Scientist: A phenylalanine on one of the helices stands out at this site on the bacterial plasmid maintenance system killer protein, and our binder is a nanobody.

The target sequence: MHIGTFRHRGLKRLYEDDDGSLLPAGSVRKLKAILAALQFADNLSQVQTVPGWKLHPLRGGRKGQYSITVTGNWRVTFTFKGNVVTDLNFEDYH

The starting nanobody: QVQLVESGGGLVQPGRSLRLSCAASGYNIRLYYTAWYRQAPGKQRELVASIILAAIKNYADSVKGRFTISRDNGKNTVYLQMNSLKPEDTAVYYCNVNKGEYWGQGTQVTVSS

Modelled complex:
């Protein structure tokens, strides 16, 4: 798999510079693990094996996107096409 | 400079066990992905097992149920526990970090009666 683009500046900074200063401190370790999985896993099925991440596709107007649980209502979301991860975001999902 | 040092190889009888270690050293090293590859004489280098941080593990079909990859949490060392060794497991075993970014020099494993 390959990470292409980010919507969230804090995730981009964590990925490119290993700098979590724009993210909740309690979530930085898990966000690093999610980014490493999205970069280095061969496919989403490998990512889906992680307990508690609850990787699943979104529906309706968000069709083509996926969600990974970080904590509470907070999610990493992304578009996945052609083995490329795009529009990586960290958002509060209500 | 990053260096990877494999250890734990040797000569063992079939059915025995070995534990390989891959120790990484260097300034500002980050082990996001670590894999063990092996290469037997006259054959192509093949993936044996991989681990993403300490969470996602993958194995070649020929070693599933016999080999276990693991990592110390937050440490720069990855292990390969090899149980029920067979002559077909004879090879030089290489540690690989971040999908080819760094390679070790290899450690020989020989399984022979």
């Amino acid at each position: 798999m390959h990470i292409g683009t980010f919507r969230h500046r804090g995730l981009k900074r964590l990925y490119e510079d290993d700098d979590g200063s724009l993210l909740p401190a309690g979530s930085v370790r898990k966000l690093k693990a999610i980014l490493a999985a999205l970069q280095f896993a061969d496919n989403l099925s490998q990512v889906q094996t992680v307990p508690g991440w609850k990787l699943h596709p979104l529906r309706g107007g968000r069709k083509g996107q996926y969600s990974i649980t970080v904590t509470g209502n907070w999610r990493v979301t992304f578009t996945f096409k052609g083995n490329v991860v795009t529009d990586l975001n960290f958002e509060d999902y209500h | 400079q990053v260096q990877l040092v494999e250890s734990g190889g040797g000569l063992v009888q079939p059915g025995r066990s070995l534990r390989l270690s891959c120790a990484a050293s260097g300034y500002n090293i980050r082990l996001y992905y670590t894999a063990w590859y092996r290469q037997a004489p006259g054959k192509q280098r093949e993936l044996v097992a991989s681990i993403i941080l300490a969470a996602i593990k993958n194995y070649a079909d020929s070693v599933k149920g016999r080999f276990t990859i693991s990592r110390d949490n937050g440490k720069n060392t990855v292990y390969l526990q090899m149980n029920s060794l067979k002559p077909e497991d004879t090879a030089v075993y290489y540690c690989n970090v971040n999908k080819g970014e760094y390679w070790g020099q290899g450690t020989q494993v020989t399984v022979s009666s």

Numbering runs sequentially along each chain, with no antibody scheme. What surrounds that phenylalanine?

Colleague: Target F40 lies among helical residues including A33, A36, A37 and Q46, with A41, D42, V50 and W53 in loops. Each effect we discuss reflects how a model rates its predicted interface, so structures and outcomes are computed, not measured.

Scientist: Each step mutates the baseline, our best nanobody so far. What does Y32→L + Y33→V do in CDR1?

Colleague: It ranks worse. Both tyrosines originally lie against target F40, and binder Y32 also reaches target A36. With smaller aliphatic side chains there, no reliable pose emerges. Lost aromatic packing could be responsible, but this step cannot separate the mutations.

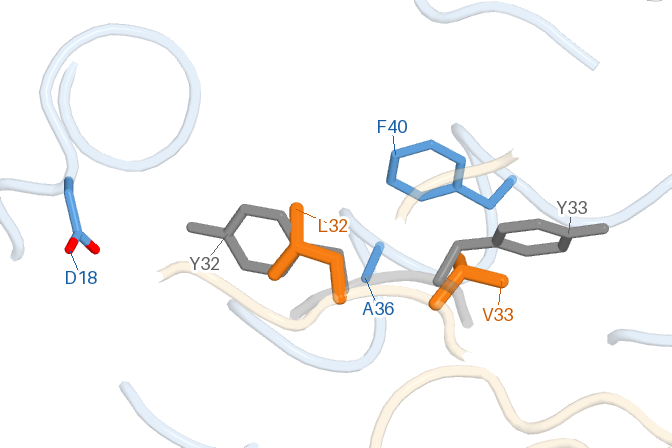
Y32→L + Y33→V near target D18, A36 and F40, with old side chains gray, new ones orange and target residues blue. Dashes in these pictures mark polar contacts in a single prediction; only those that persist from model to model count as bonds in the text.

Scientist: And I52→Y + L53→F in CDR2?

Colleague: The calculation strongly disfavors the pair. Binder I52 nestles against target A36, A37, F40 and A41, while binder L53 covers target A33 and A36. The variant cannot be placed with confidence. Alanines allow a close approach to the helix, which may leave little room for rings.

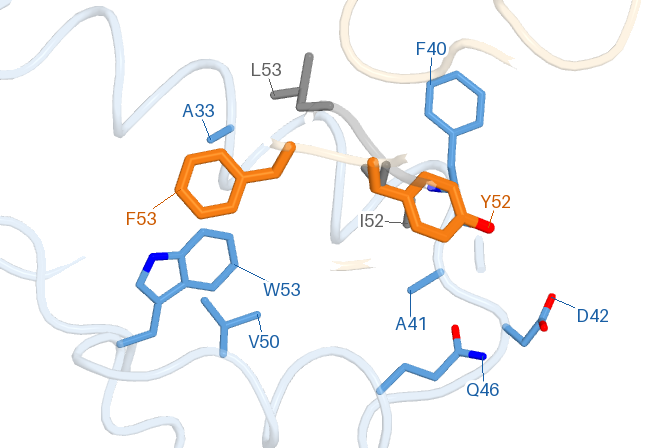
I52→Y + L53→F with target A33, F40, A41 and W53.

Scientist: What about T34→M in CDR1?

Colleague: It is predicted to be harmless, but no improvement. Neither side chain holds a steady contact with the target. Binder N58 gains one with target Q46, to no evident benefit, and we keep the starting design.

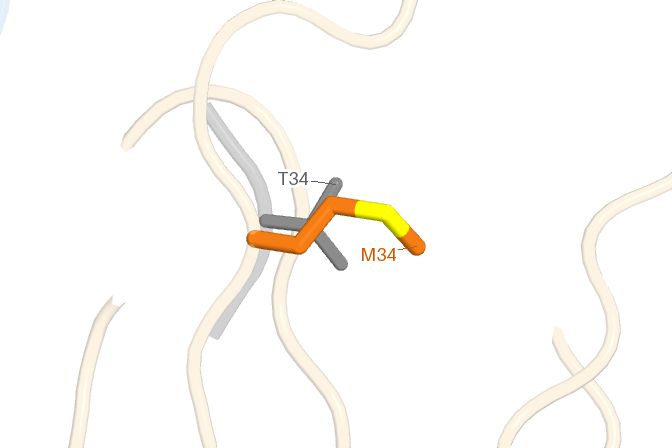
T34→M, with no target residue close enough to draw.

Scientist: Suppose we combine I52→Y with N98→T in CDR3.

Colleague: That comes out far behind in the prediction. Both original residues touch target F40, and the model finds no convincing arrangement for the variant. Tyrosine at binder 52 is common to both large losses, making it a suspect, though it has company each time.

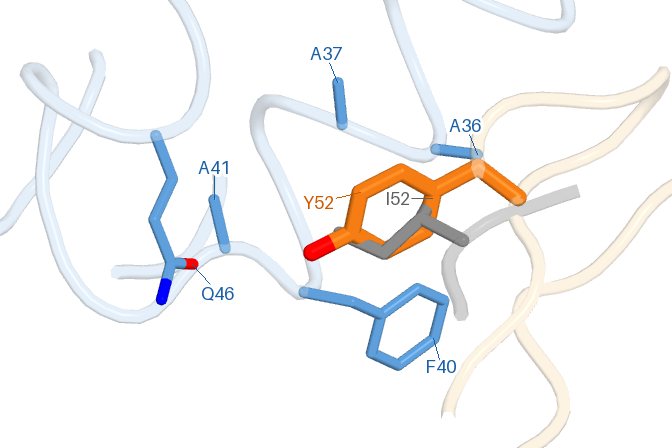
I52→Y with target A36, A37, F40, A41 and Q46.

Scientist: How does Y32→H + N98→T fare?

Colleague: The predicted effect is negative. Two neighbors of target F40 change together, and the pose becomes uncertain. Histidine is smaller and more polar than tyrosine, and threonine branches near the backbone, so either could disturb the packing.

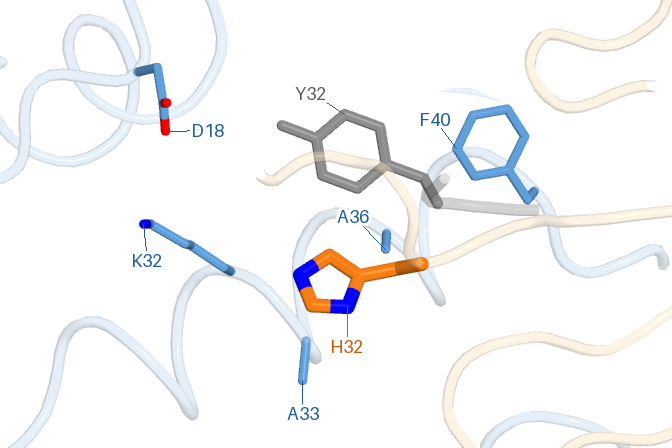
Y32→H near target K32, A33, A36 and F40.

Scientist: And Y32→F + N98→A at the same positions?

Colleague: They rank about level with the baseline, which stays. The pose shifts: binder F32 meets target K32 and A36 instead of A36 and F40, and binder A98 only grazes F40. Binder I52 loses target A37 and binder L53 loses target A36, while binder I29 picks up target Y15, L35 and A36. The gains may offset the losses.

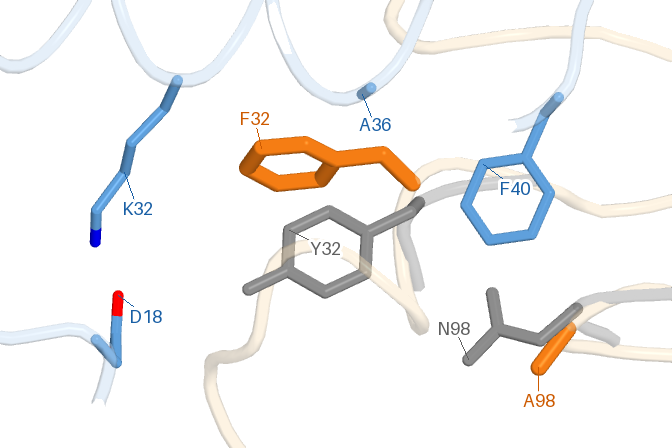
Y32→F + N98→A with target D18, K32, A36 and F40.

Scientist: What does Y32→L do alone?

Colleague: It ranks better and becomes the baseline. Leucine keeps the contact with target F40, a suitable partner for a nonpolar side chain, but drops target A36, so contacts alone don't explain the gain. The result also points to Y33→V as the liability in the earlier pair.

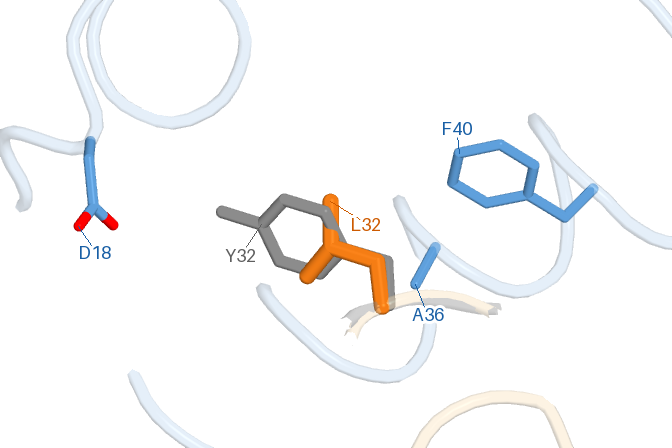
Y32→L near target D18, A36 and F40.

Scientist: With L32 in place, what about K99→V in CDR3?

Colleague: It is predicted to be very harmful. Binder K99 lies along target F40, hydrogen bonds to that residue's backbone and forms a salt bridge with target D42. Valine has neither the reach nor the charge, which probably explains why no dependable pose remains.

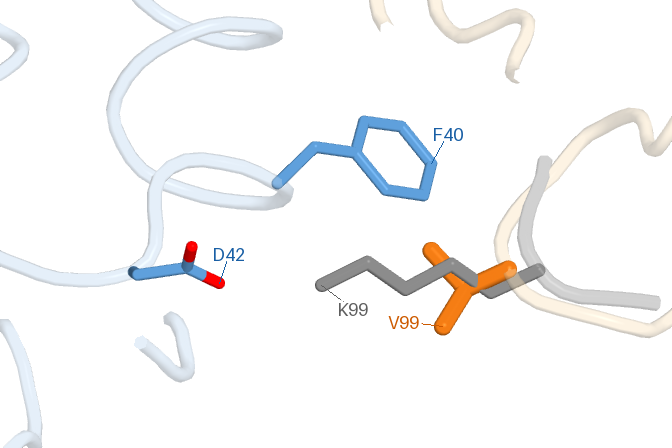
K99→V, laid onto the earlier design's pose, with target F40 and D42.

Scientist: And next door, N98→Y?

Colleague: The calculation disfavors it. Tyrosine still touches target F40, but the nanobody moves. Binder L32 trades F40 for target A36, binder L53 trades A36 for target W53, and binder I52 loses target A37. The ring seems to fit at the expense of the surrounding packing.

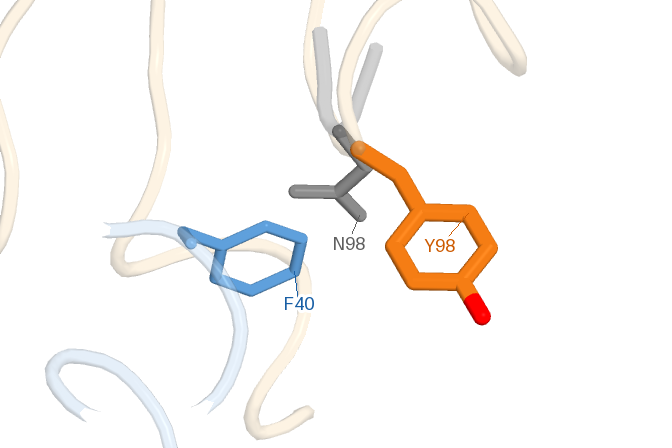
N98→Y beside target F40.

Scientist: What happens with I52→F?

Colleague: It ranks far worse, without a trustworthy pose. This isolates binder 52, where isoleucine fits against target A36, A37, F40 and A41. Phenylalanine is nonpolar too and lacks tyrosine's hydroxyl, so size and shape are the likely problem for both rings.

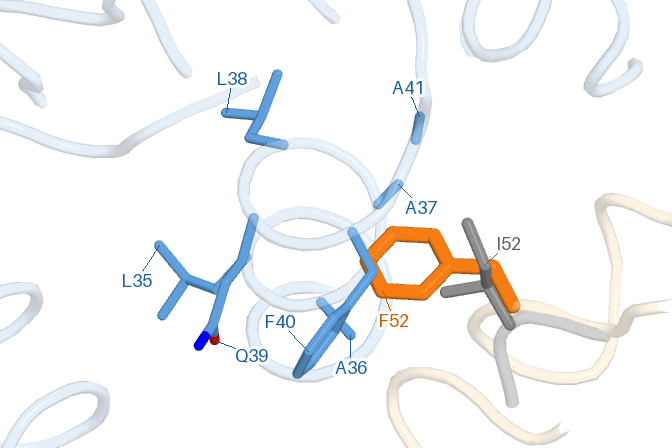
I52→F, laid onto the earlier design's pose, with target A36, A37, F40 and A41.

Scientist: How about I56→L in CDR2 with N98→E?

Colleague: The pair comes out behind. Binder I56 spans target A37, Q46, V47 and V50, whereas leucine retains just V50, and binder E98 hardly reaches target F40. In a shifted pose, binder L32, I52 and L53 lose target F40, A37 and A36 respectively, while binder I29 gains target Y15, L35 and A36. Either the altered branching or the added charge could be responsible.

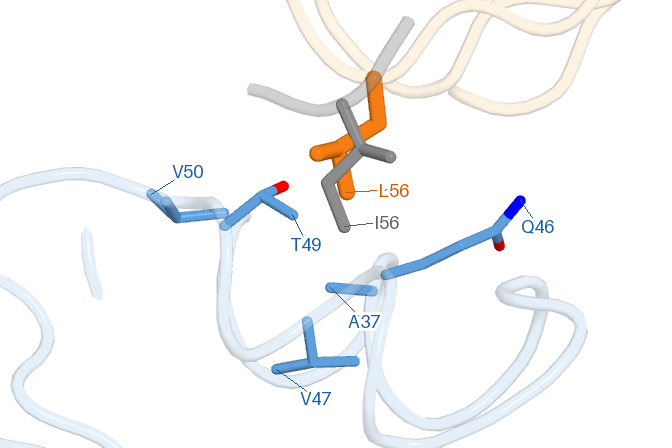
I56→L with target A37, Q46, V47, T49 and V50.

Scientist: And N58→D in CDR2 with N98→D?

Colleague: Their predicted effect is negative. Binder N58 merely brushes target Q46, but aspartate there sits near target D42, where like charges may repel. Binder D98 nearly lets go of target F40. The pose shifts, with the same losses at binder 32, 52 and 53, and binder I29 meets target K32, L35 and A36.

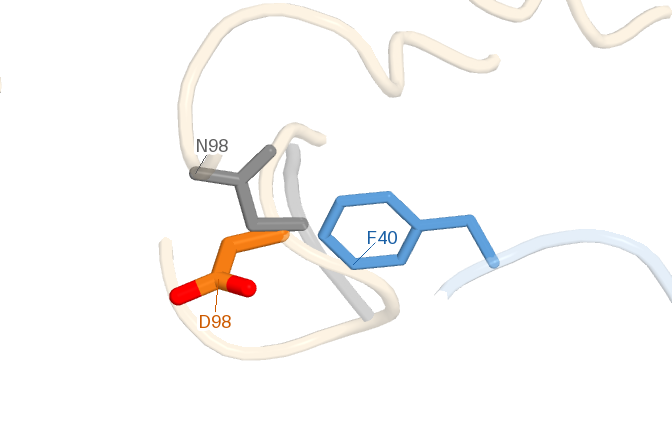
N98→D near target F40.

Scientist: What does A55→L + K57→S do in CDR2?

Colleague: The calculation favors it, and both mutations join the baseline. Binder 55 touches target W53 before and after, and leucine plausibly covers more of that broad ring than alanine. Binder 57 has no steady contact either way, and binder I56 loses target V47. Neither mutation can take the credit alone.

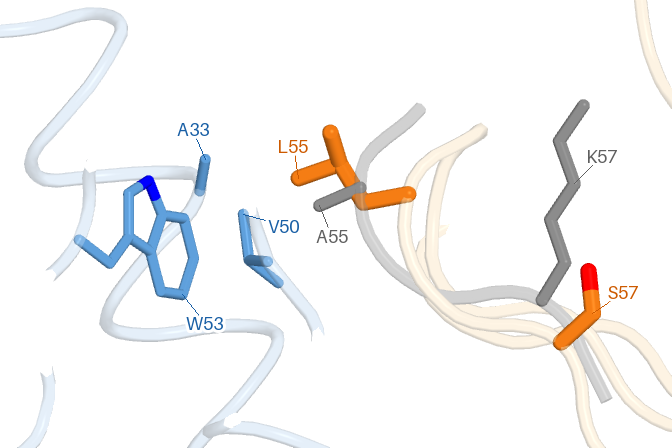
A55→L + K57→S with target A33, V50 and W53.

Scientist: From there, L32→D + K99→G?

Colleague: That falls far behind in the prediction. Neither new residue engages the target steadily, so their packing on target F40 disappears, along with the lysine's backbone hydrogen bond and its salt bridge to target D42. A new hydrogen bond from binder N58 to D42 apparently cannot compensate.

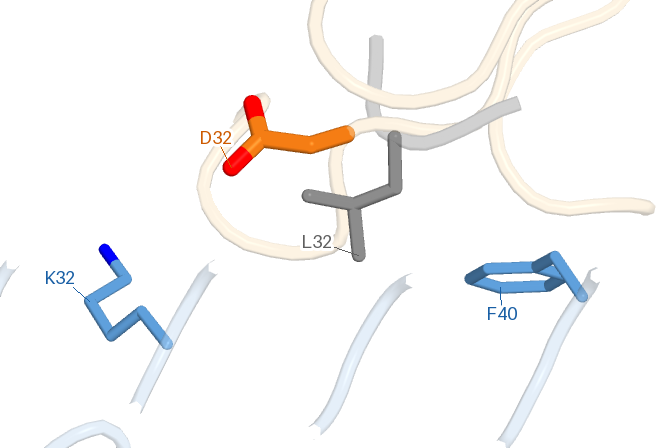
L32→D near target K32 and F40.

Scientist: What about L31→I in CDR1 with N98→D?

Colleague: It ranks worse. Binder 31 has no lasting contact in either form, while binder D98 only skims target F40. Binder L32 also loses F40 and binder L53 loses target A36, although binder I29 gains target Y15, L35 and A36.

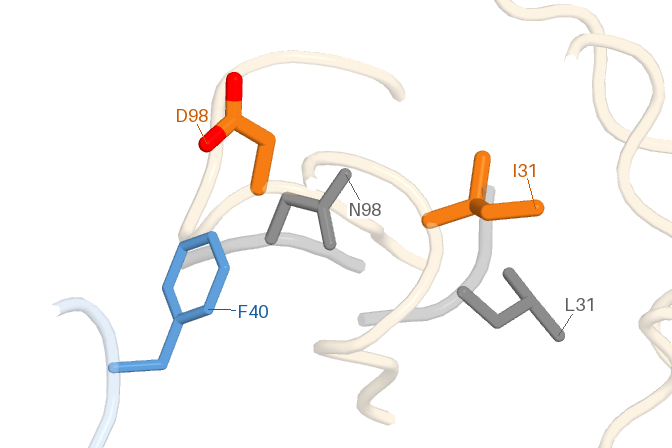
L31→I + N98→D with target F40.

Scientist: And N28→P in CDR1 with E101→D in CDR3?

Colleague: The predicted effect is neutral, so the baseline stands. Neither position makes a steady target contact before or after, which may be why even a backbone-restricting proline is tolerated.

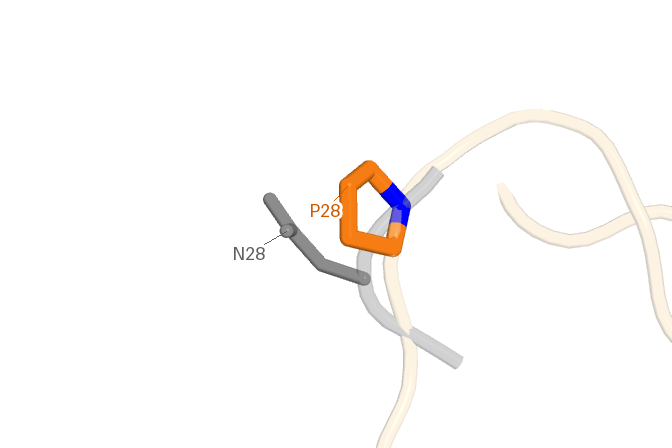
N28→P, with no target residue within drawing range.

Scientist: What does E101→D do by itself?

Colleague: The ranking is essentially unchanged, and we don't adopt it. The side chain shortens, keeps its charge and still has no stable partner on the target.

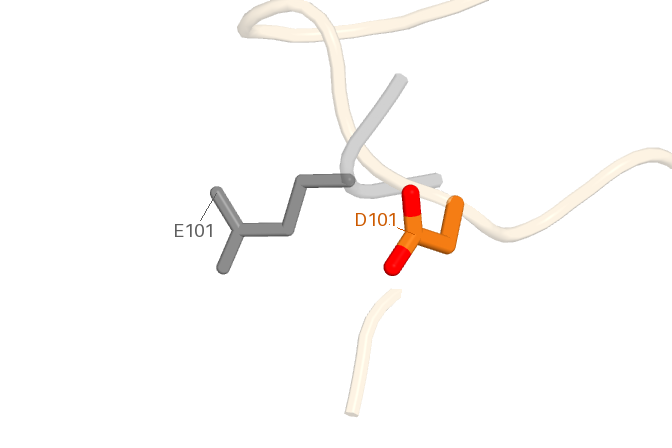
E101→D, with the old binder laid onto the new pose and no target residue near enough to draw.

Scientist: And N98→D by itself?

Colleague: It is predicted to be harmful. Aspartate makes only glancing contact with target F40, binder L32 loses F40, and binder L53 loses target A36. Binder N28 gains target D18 and binder I29 gains target Y15 and K32, without rescuing it. Aspartate is about the size of asparagine, so negative charge beside the ring is the likely cost. That could also contribute to the earlier losses with an acid here.

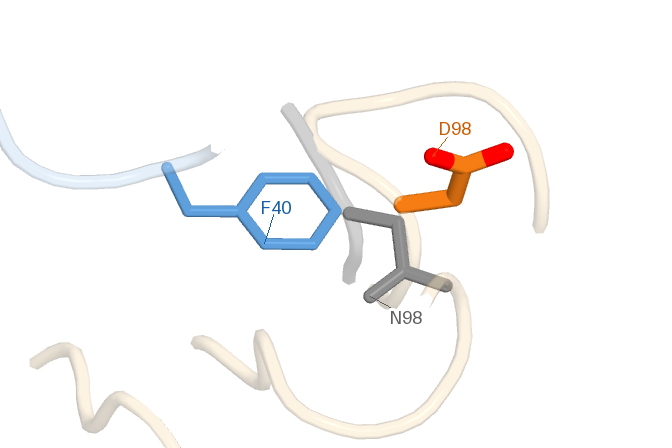
N98→D with target F40.

Scientist: What about I29→G in CDR1 with A54→E in CDR2?

Colleague: The pair comes out ahead and is carried forward. Neither position touches the target steadily, before or after. Binder L55 gains target V50, but binder L53 loses target A36, and binder R30 sits near the like-charged target R29. These contacts give no clear explanation, and the mutations' contributions remain unresolved.

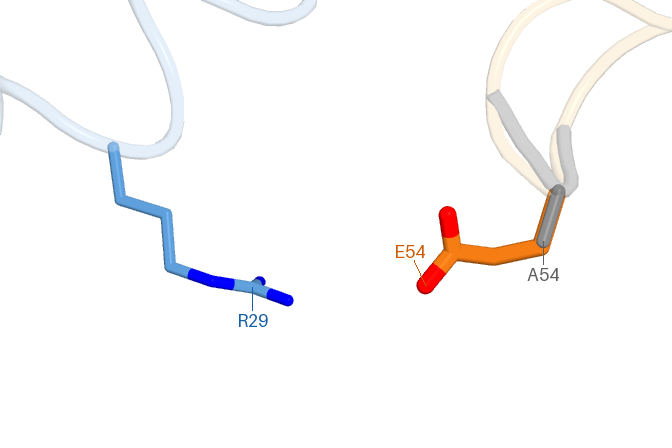
A54→E with target R29.

Scientist: Which design is best overall?

Colleague: The one carrying I29→G + Y32→L + A54→E + A55→L + K57→S. It ranks far better than the start, with a confidently predicted interface, though real binding is unknown.

Its sequence: QVQLVESGGGLVQPGRSLRLSCAASGYNGRLLYTAWYRQAPGKQRELVASIILELISNYADSVKGRFTISRDNGKNTVYLQMNSLKPEDTAVYYCNVNKGEYWGQGTQVTVSS

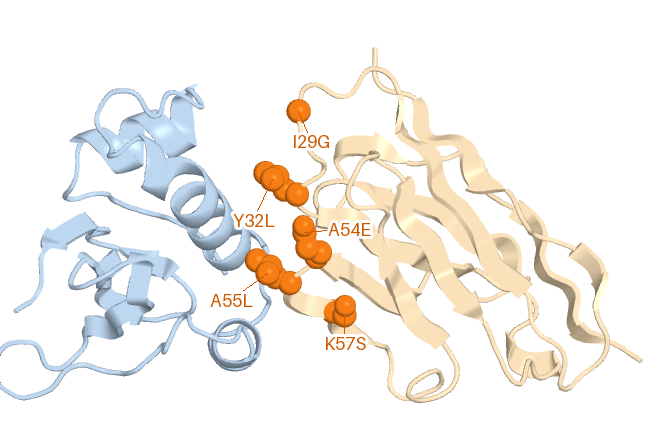
The whole final complex, with the target pale blue, the binder pale orange and side chains that differ from the start as orange spheres.

Scientist: So what does this target want from a binder?

Colleague: The predictions favor a close fit around target F40. That means leucine at binder 32, which also reaches target A36 in the final model, tyrosine at 33, compact isoleucine at 52 and neutral asparagine at 98. Lysine at binder 99 adds the reach and charge for F40's backbone and target D42.

Nonpolar CDR2 side chains extend the interface: binder L53 on target A33, binder L55 on target V50 and W53, and binder I56 on target Q46 and V50. Support for these is less direct, since they only change in pairs.

On the binder, the predictions argue against aromatic rings at 52, valine at 33, aspartate or tyrosine at 98, and short, uncharged replacements at 99. They favor preserving the packing around target F40, since variants that trade it for contacts elsewhere at best break even.